Q: A serine sits midway along a helix of the target, a SixA phosphatase family protein from Candidatus Trichorickettsia mobilis, facing a 66-residue minibinder.

The target sequence is: MKRIILMRHAAATKSSSVSDFNSQLNGMGESQAIAAGNFIANLGIDQVLVSPTKRTTQTLSIILQQVEIPEIESVRALYESSSSKIIEIISGTADNINNLMILGHNPTIYQLVLELAQNSSKEYERMLTTTMSTAQIVVIEFTDLVDWRKISLQLGKGSITHIFNPNLELGEN

The starting binder is: MEEWEREFLDALEDLKDPALVRELRDAFDRDRGSPLMRSVFKLVLVLIQDGYPDDQIAELWRQARS

Here is the predicted structure of the unmutated complex.
Amino acid sequence: MKRIILMRHAAATKSSSVSDFNSQLNGMGESQAIAAGNFIANLGIDQVLVSPTKRTTQTLSIILQQVEIPEIESVRALYESSSSKIIEIISGTADNINNLMILGHNPTIYQLVLELAQNSSKEYERMLTTTMSTAQIVVIEFTDLVDWRKISLQLGKGSITHIFNPNLELGEN
Amino acid sequence: MEEWEREFLDALEDLKDPALVRELRDAFDRDRGSPLMRSVFKLVLVLIQDGYPDDQIAELWRQARS
Repeated sequence: MKRIILMRHAAATKSSSVSDFNSQLNGMGESQAIAAGNFIANLGIDQVLVSPTKRTTQTLSIILQQVEIPEIESVRALYESSSSKIIEIISGTADNINNLMILGHNPTIYQLVLELAQNSSKEYERMLTTTMSTAQIVVIEFTDLVDWRKISLQLGKGSITHIFNPNLELGEN
Repeated sequence: MEEWEREFLDALEDLKDPALVRELRDAFDRDRGSPLMRSVFKLVLVLIQDGYPDDQIAELWRQARS
């Protein structure tokens, strides 16, 4: 059984004086990343693919305060490329990786959820009526996936087992 | 010494800030046996390999430790 854990970066500052690539987390984003780290601490993440932007690497940096992740890879395609390119990259994952985390951006990270879990009835319908909020996490299981090279044959067959939204967990403010 | 540890120490030579190098080297010598800290050192390694500026690496490093 393989899992894909899809996460959007935490809340970032919008400033015309800073490039999008270098846009950084705000205080809300730091709180969101801490809450996300608490959620994923028990999932046993084997590898994370992280976008190289400041906001995605800051999100990961805060998560690592609480979470051991044995393998970390920076993947520029998470910032620059389509969901289909990301699926191709996923297919290259080493077979000893069971729990693969992807930390990226909308719209691509949201598109990945839809493409991977199209047949996950209740949870998929919820995703259809929303997008992914900052620091939101979607956990998708593939019961029959043994070989990452066959991920393209599993599109739509993923089961969404959890949707974590730190904004609901943090409540006010 | 594991391969990633050798890569980490080699990567420190690409940094330009001697204070940052010393800080990272001291932390590595102290904490490389910690599984949690290994993940942090691997993040730092990836940032150095991707050519991040020293001040951004320092910021992310110190954030992961806080």

How do the two meet?

A: The binder's third and fourth helices lie against the target helix bearing that serine, Ser61, and the adjoining loops and strands. All structures and outcomes here are computed, with nothing measured in a laboratory.

Q: With each variant built on the running best, what does the binder edit Ala64→Thr do?

A: Predicted binding is greatly reduced. Alanine, on the fourth helix, rests against target Ser61 and hydrogen-bonds to it through the backbone. Threonine keeps the touch but loses the bond, perhaps because its branched side chain needs more room.

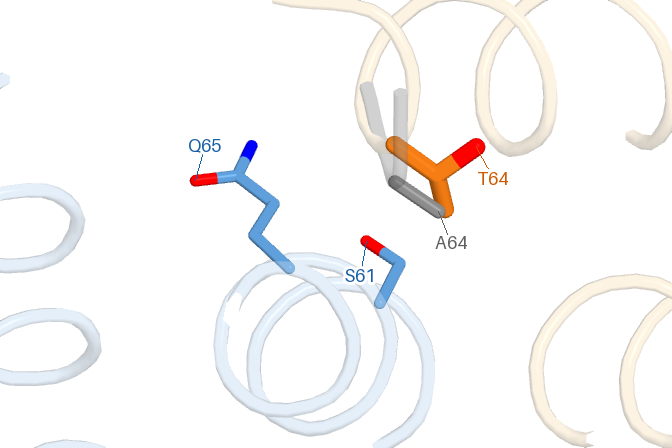
Ala64→Thr near target Ser61 and Gln65, with the old side chain gray, the new one orange and target residues blue. Here and below, any dashes link polar atoms that lie close in one sampled model; some don't hold up in repeat predictions, and the text doesn't count them.

Q: And Gln56→Thr, on the same helix?

A: It is predicted to be harmless, but is not kept. Glutamine only grazes target Asn22, while threonine leans on target Lys54 with no charge to complement it.

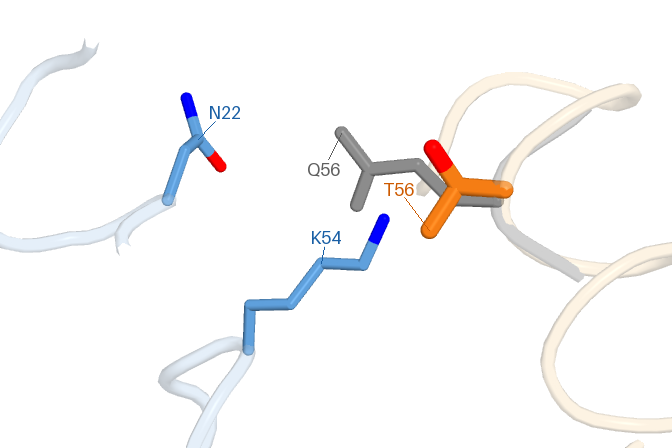
Gln56→Thr with target Asn22 and Lys54.

Q: What about Ala64→Leu?

A: It ranks far lower. Leucine still touches target Ser61, but the backbone bond goes, and binder Leu60 loses its own bond to Ser61 and its contact with target Thr57. The extra bulk may push the helix off its seat.

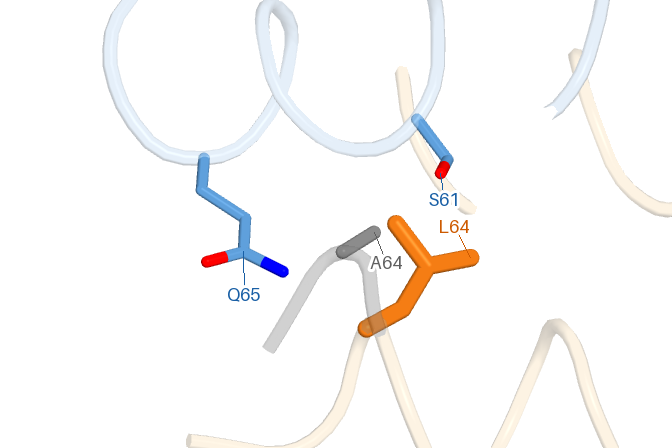
Ala64→Leu beside target Ser61 and Gln65.

Q: How does Leu43→Val fare, on the third helix?

A: The modelled interaction gets much weaker. Leucine reaches target Ser61 and Leu64, whereas with valine the binder cannot be placed reliably. The shorter side chain probably leaves a central space unfilled.

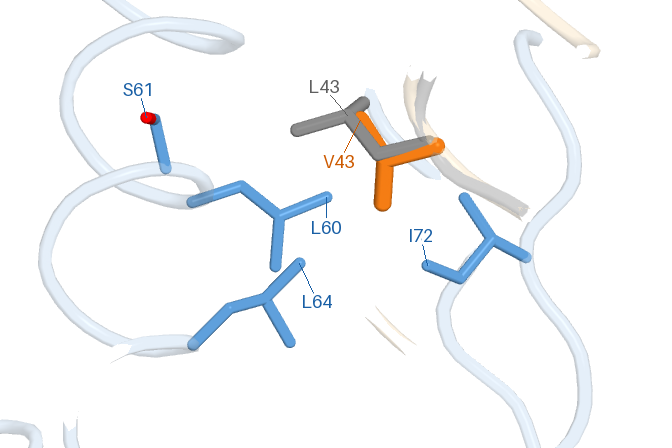
Leu43→Val laid onto the earlier design's pose, with target Leu60, Ser61, Leu64 and Ile72.

Q: What happens with Ala64→Glu?

A: This is expected to be a far weaker binder. Glutamate makes no lasting contact where alanine met target Ser61, and binder Leu60 and Gln63 lose backbone bonds to the target. A long, charged group seems to fit poorly here.

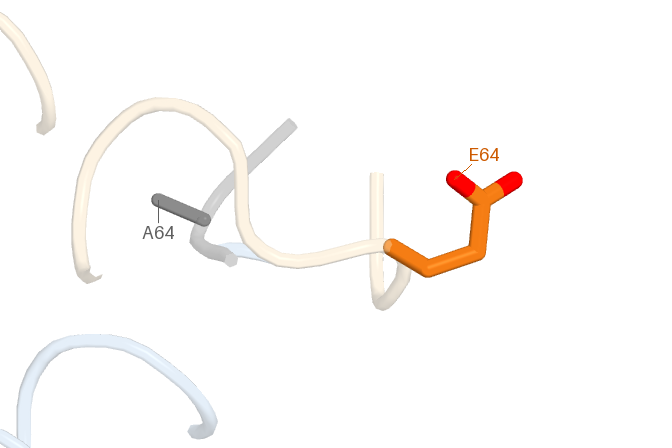
Ala64→Glu with the old binder laid onto the new pose and no target residue close enough to draw.

Q: And Ala64→Arg?

A: Predicted binding drops sharply. Arginine merely brushes target Ser61 and Gln65, and the salt bridge from binder Lys42 to target Glu71 disappears. With both charges faring badly, size is the likelier problem.

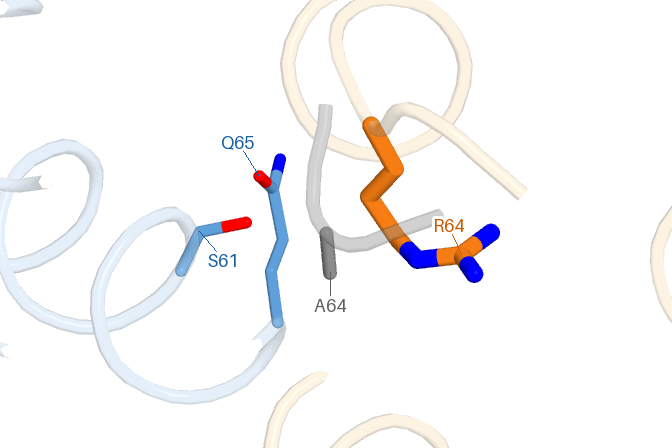
Ala64→Arg near target Ser61 and Gln65.

Q: What comes of Leu36→Ala + Lys42→Asp, both on the third helix?

A: The pair ranks far lower, and the binder's placement becomes uncertain. Leucine lay against target Gln65 and Val67, while lysine bonded to the backbone of target Pro70 and paired with Glu71. Alanine offers less surface and aspartate could repel Glu71, but their effects cannot be separated.

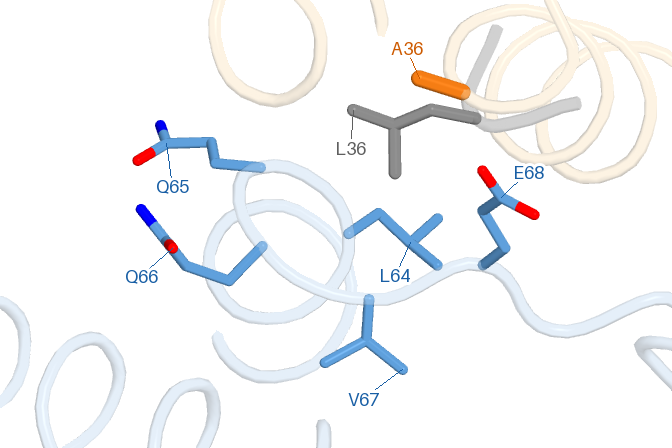
Leu36→Ala from this pair, with target Leu64, Gln65, Gln66, Val67 and Glu68.

Q: How about Gln63→Asp, on the fourth helix?

A: The modelled interaction gets weaker. The backbone bond to target Gln65 survives, but the shorter aspartate loses glutamine's contact with target Ile62, a nonpolar neighbor that probably suits a charge poorly.

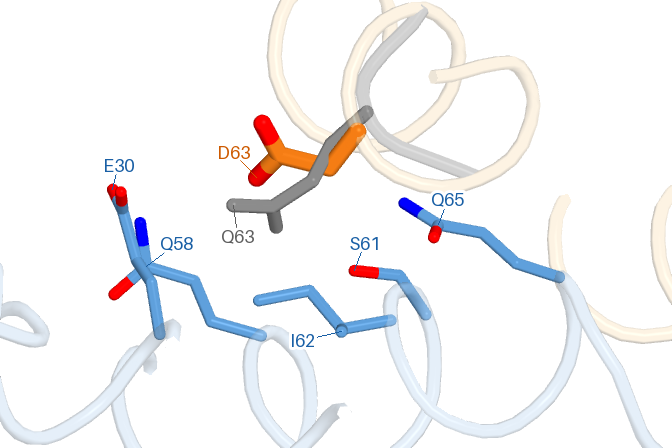
Gln63→Asp with target Glu30, Gln58, Ser61, Ile62 and Gln65.

Q: What does Gln56→Asp do?

A: Predicted binding is improved, and this becomes the running best. In place of glutamine's glancing touch on target Asn22, aspartate forms a salt bridge with target Lys54. Neutral threonine reached that lysine without benefit, so the charge likely matters. Binder Gln63 also gains a hydrogen bond to target Ser61, while binder Leu60 and Ala64 lose theirs.

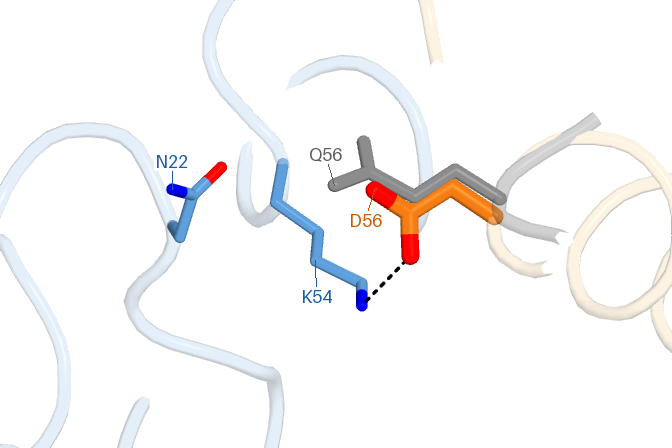
Gln56→Asp with target Asn22 and Lys54.

Q: With Asp56 in place, what about Pro35→Ile?

A: It is predicted to be very harmful. Both residues touch target Glu68, yet binder Lys42 loses its salt bridge to target Glu71. The local contact does not explain this, though proline's rigid ring may help shape this end of the third helix.

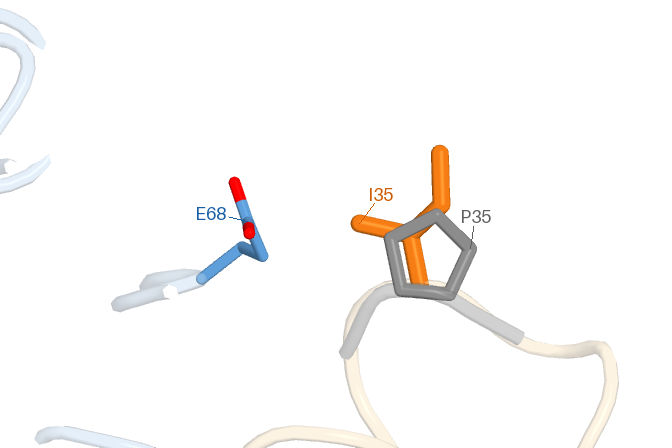
Pro35→Ile beside target Glu68.

Q: And Leu47→Phe + Gln63→Asp?

A: Together they rank far lower. On the third helix, leucine touches target Thr57, and phenylalanine adds Val50, Pro52 and Ser74. Aspartate, however, gives up glutamine's contacts with target Ser61 and Ile62. It was unfavorable alone earlier, but phenylalanine's own effect is unknown.

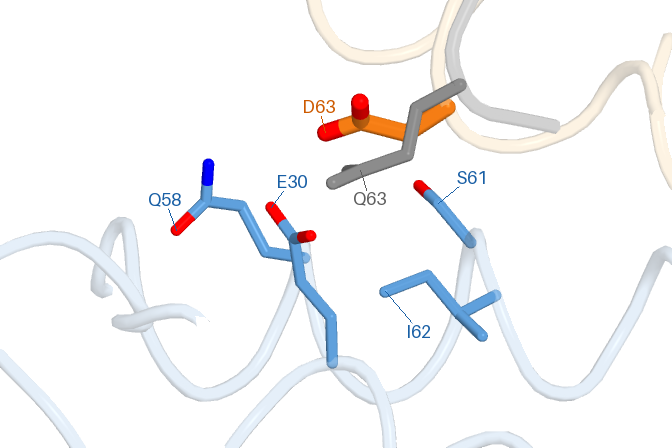
Gln63→Asp from this pair, with target Glu30, Gln58, Ser61 and Ile62.

Q: What about Trp61→Tyr, on the fourth helix?

A: It ranks higher and is carried forward. Neither ring makes steady contact with the target, so any effect is presumably indirect. Binder Leu60 regains its backbone bond to target Ser61 and binder Ser66 bonds to target Gln65, but other contacts vanish, leaving the cause unclear.

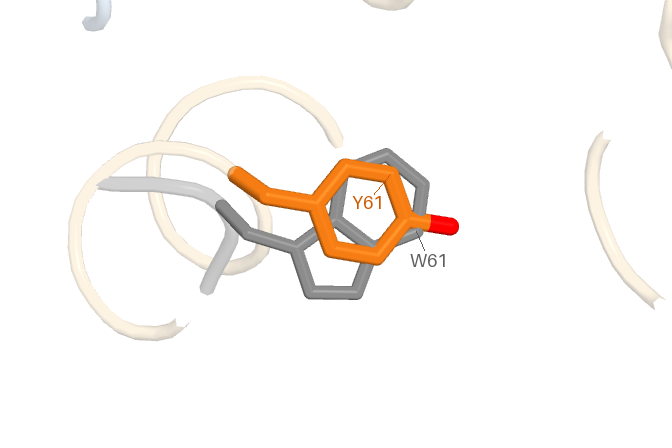
Trp61→Tyr, with no target residue close enough to draw.

Q: How does Ala64→Leu fare in this new running best?

A: Predicted binding is again greatly reduced. Leucine touches target Ser61 without alanine's backbone bond, while binder Leu60 loses contact with target Gln58, and binder Gln63 with target Ile62. Crowding remains the likely reason.

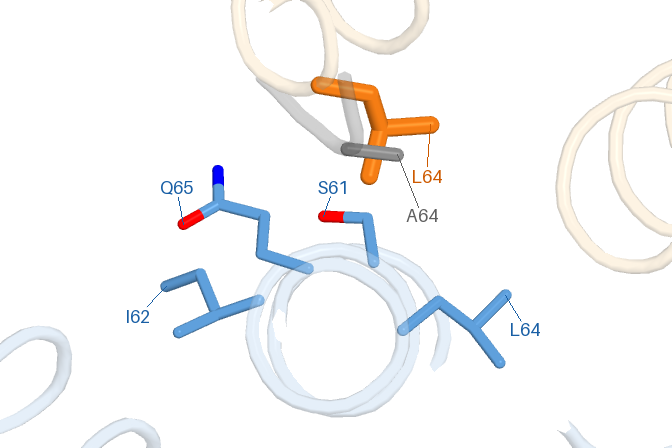
Ala64→Leu with target Ser61, Ile62, Leu64 and Gln65.

Q: And Leu36→Ile?

A: Predicted binding is essentially unchanged, so leucine stays. Contact moves from target Gln65, Gln66 and Val67 to Glu68, suggesting that this edge accepts either shape of nonpolar side chain.

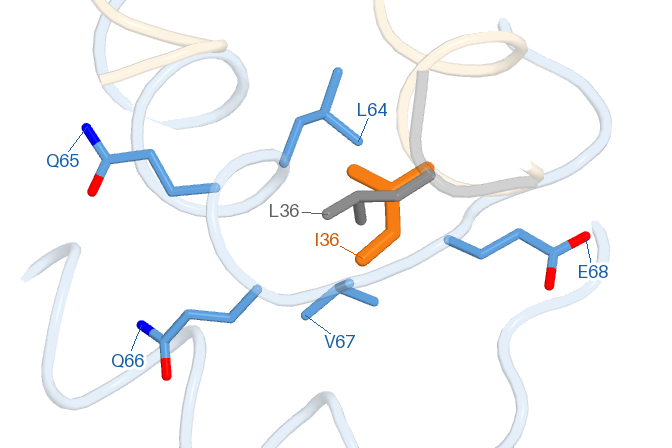
Leu36→Ile with target Leu64, Gln65, Gln66, Val67 and Glu68.

Q: What follows from Ser39→Thr, on the third helix?

A: The modelled interaction gets much weaker. Threonine keeps serine's contact with target Ile69 and the bond to its backbone, and also touches target Leu64 and Glu68. These contacts do not explain the drop, although the added methyl may crowd the loop.

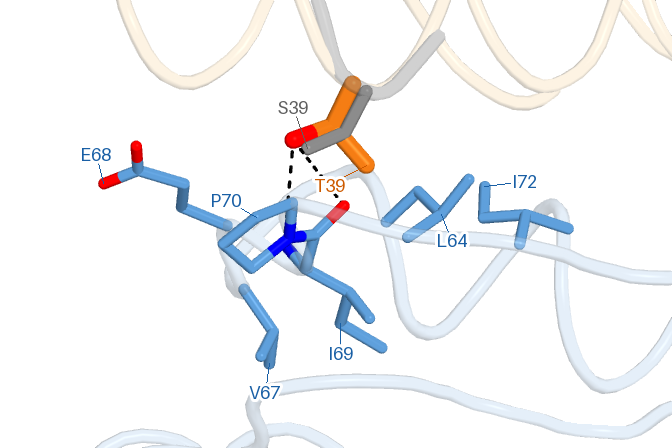
Ser39→Thr with target Leu64, Val67, Glu68, Ile69, Pro70 and Ile72.

Q: What about Leu43→Trp + Glu59→Phe?

A: This is expected to be a stronger binder, and both edits are kept. Leucine met target Ser61 and Leu64, whereas tryptophan spans target Val50, Thr57, Leu60, Leu64 and Ile72 and hydrogen-bonds to Ser61. Its broad ring and NH group seem suited to a nonpolar patch with a polar rim. On the fourth helix, phenylalanine trades glutamate's salt bridge with target Lys54 for contact with target Gln58. This variant alone cannot divide the credit.

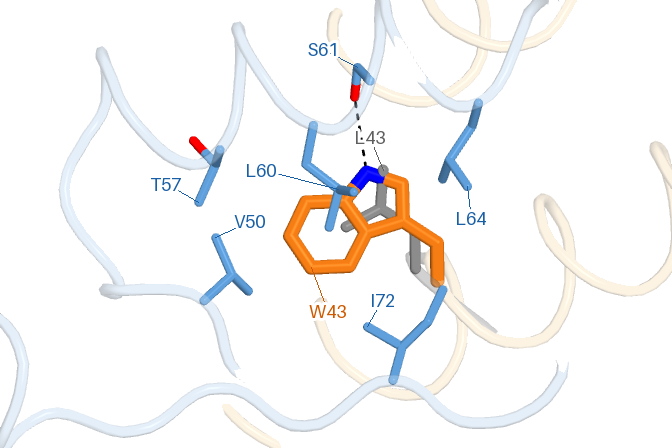
Leu43→Trp from this pair, with target Val50, Thr57, Leu60, Ser61, Leu64 and Ile72.

Q: And Phe59→Thr?

A: It ranks about the same, and phenylalanine stays. Threonine lets go of target Gln58 and finds no steady partner. That contact therefore looks dispensable, which points to Trp43 as the likelier source of the preceding gain, though tryptophan is never introduced alone.

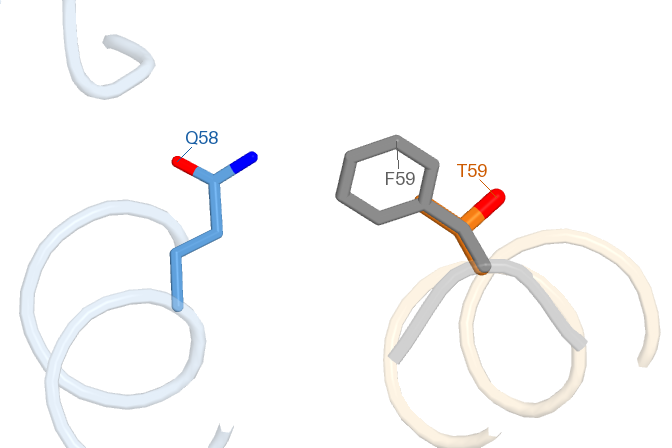
Phe59→Thr near target Gln58.

Q: Which design is best overall?

A: The one carrying Leu43→Trp + Gln56→Asp + Glu59→Phe + Trp61→Tyr. It ranks far higher than the start, and its interface is predicted with confidence.

Its sequence is: MEEWEREFLDALEDLKDPALVRELRDAFDRDRGSPLMRSVFKWVLVLIQDGYPDDDIAFLYRQARS

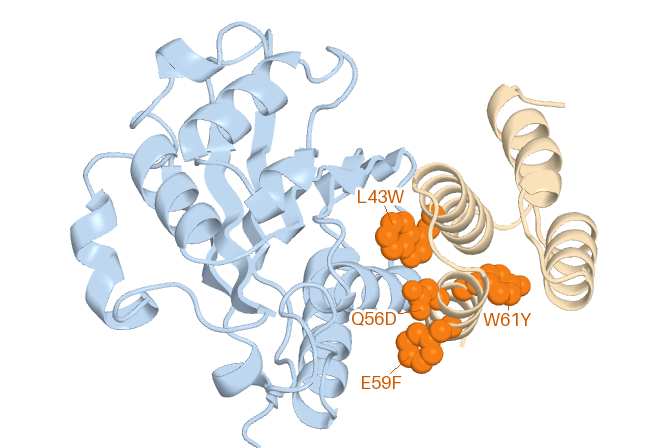
The whole final complex, with the target pale blue, the binder pale orange and side chains that differ from the start as orange spheres.

Q: What does this target want from a binder?

A: The predictions favor a large nonpolar side chain at binder position 43, apparently best as tryptophan, covering the patch between the target's helix and strands. They favor aspartate at 56 opposite target Lys54, and small residues where the fit looks close: binder Ala64 against target Ser61, and binder Ser39 against the backbone of target Ile69.

They also favor keeping binder Pro35 and Gln63, and prefer tyrosine to tryptophan at binder position 61. Binder Lys42, paired with target Glu71, and Leu60, against target Thr57 and Gln58, support the modelled interface, though neither is edited alone. Binder position 36 accepts leucine or isoleucine, and 59 phenylalanine or threonine.

The changes to avoid in the binder are enlarging Ala64 or Ser39, shrinking position 43, and putting aspartate at 63. Extra contacts alone do not ensure better predicted binding.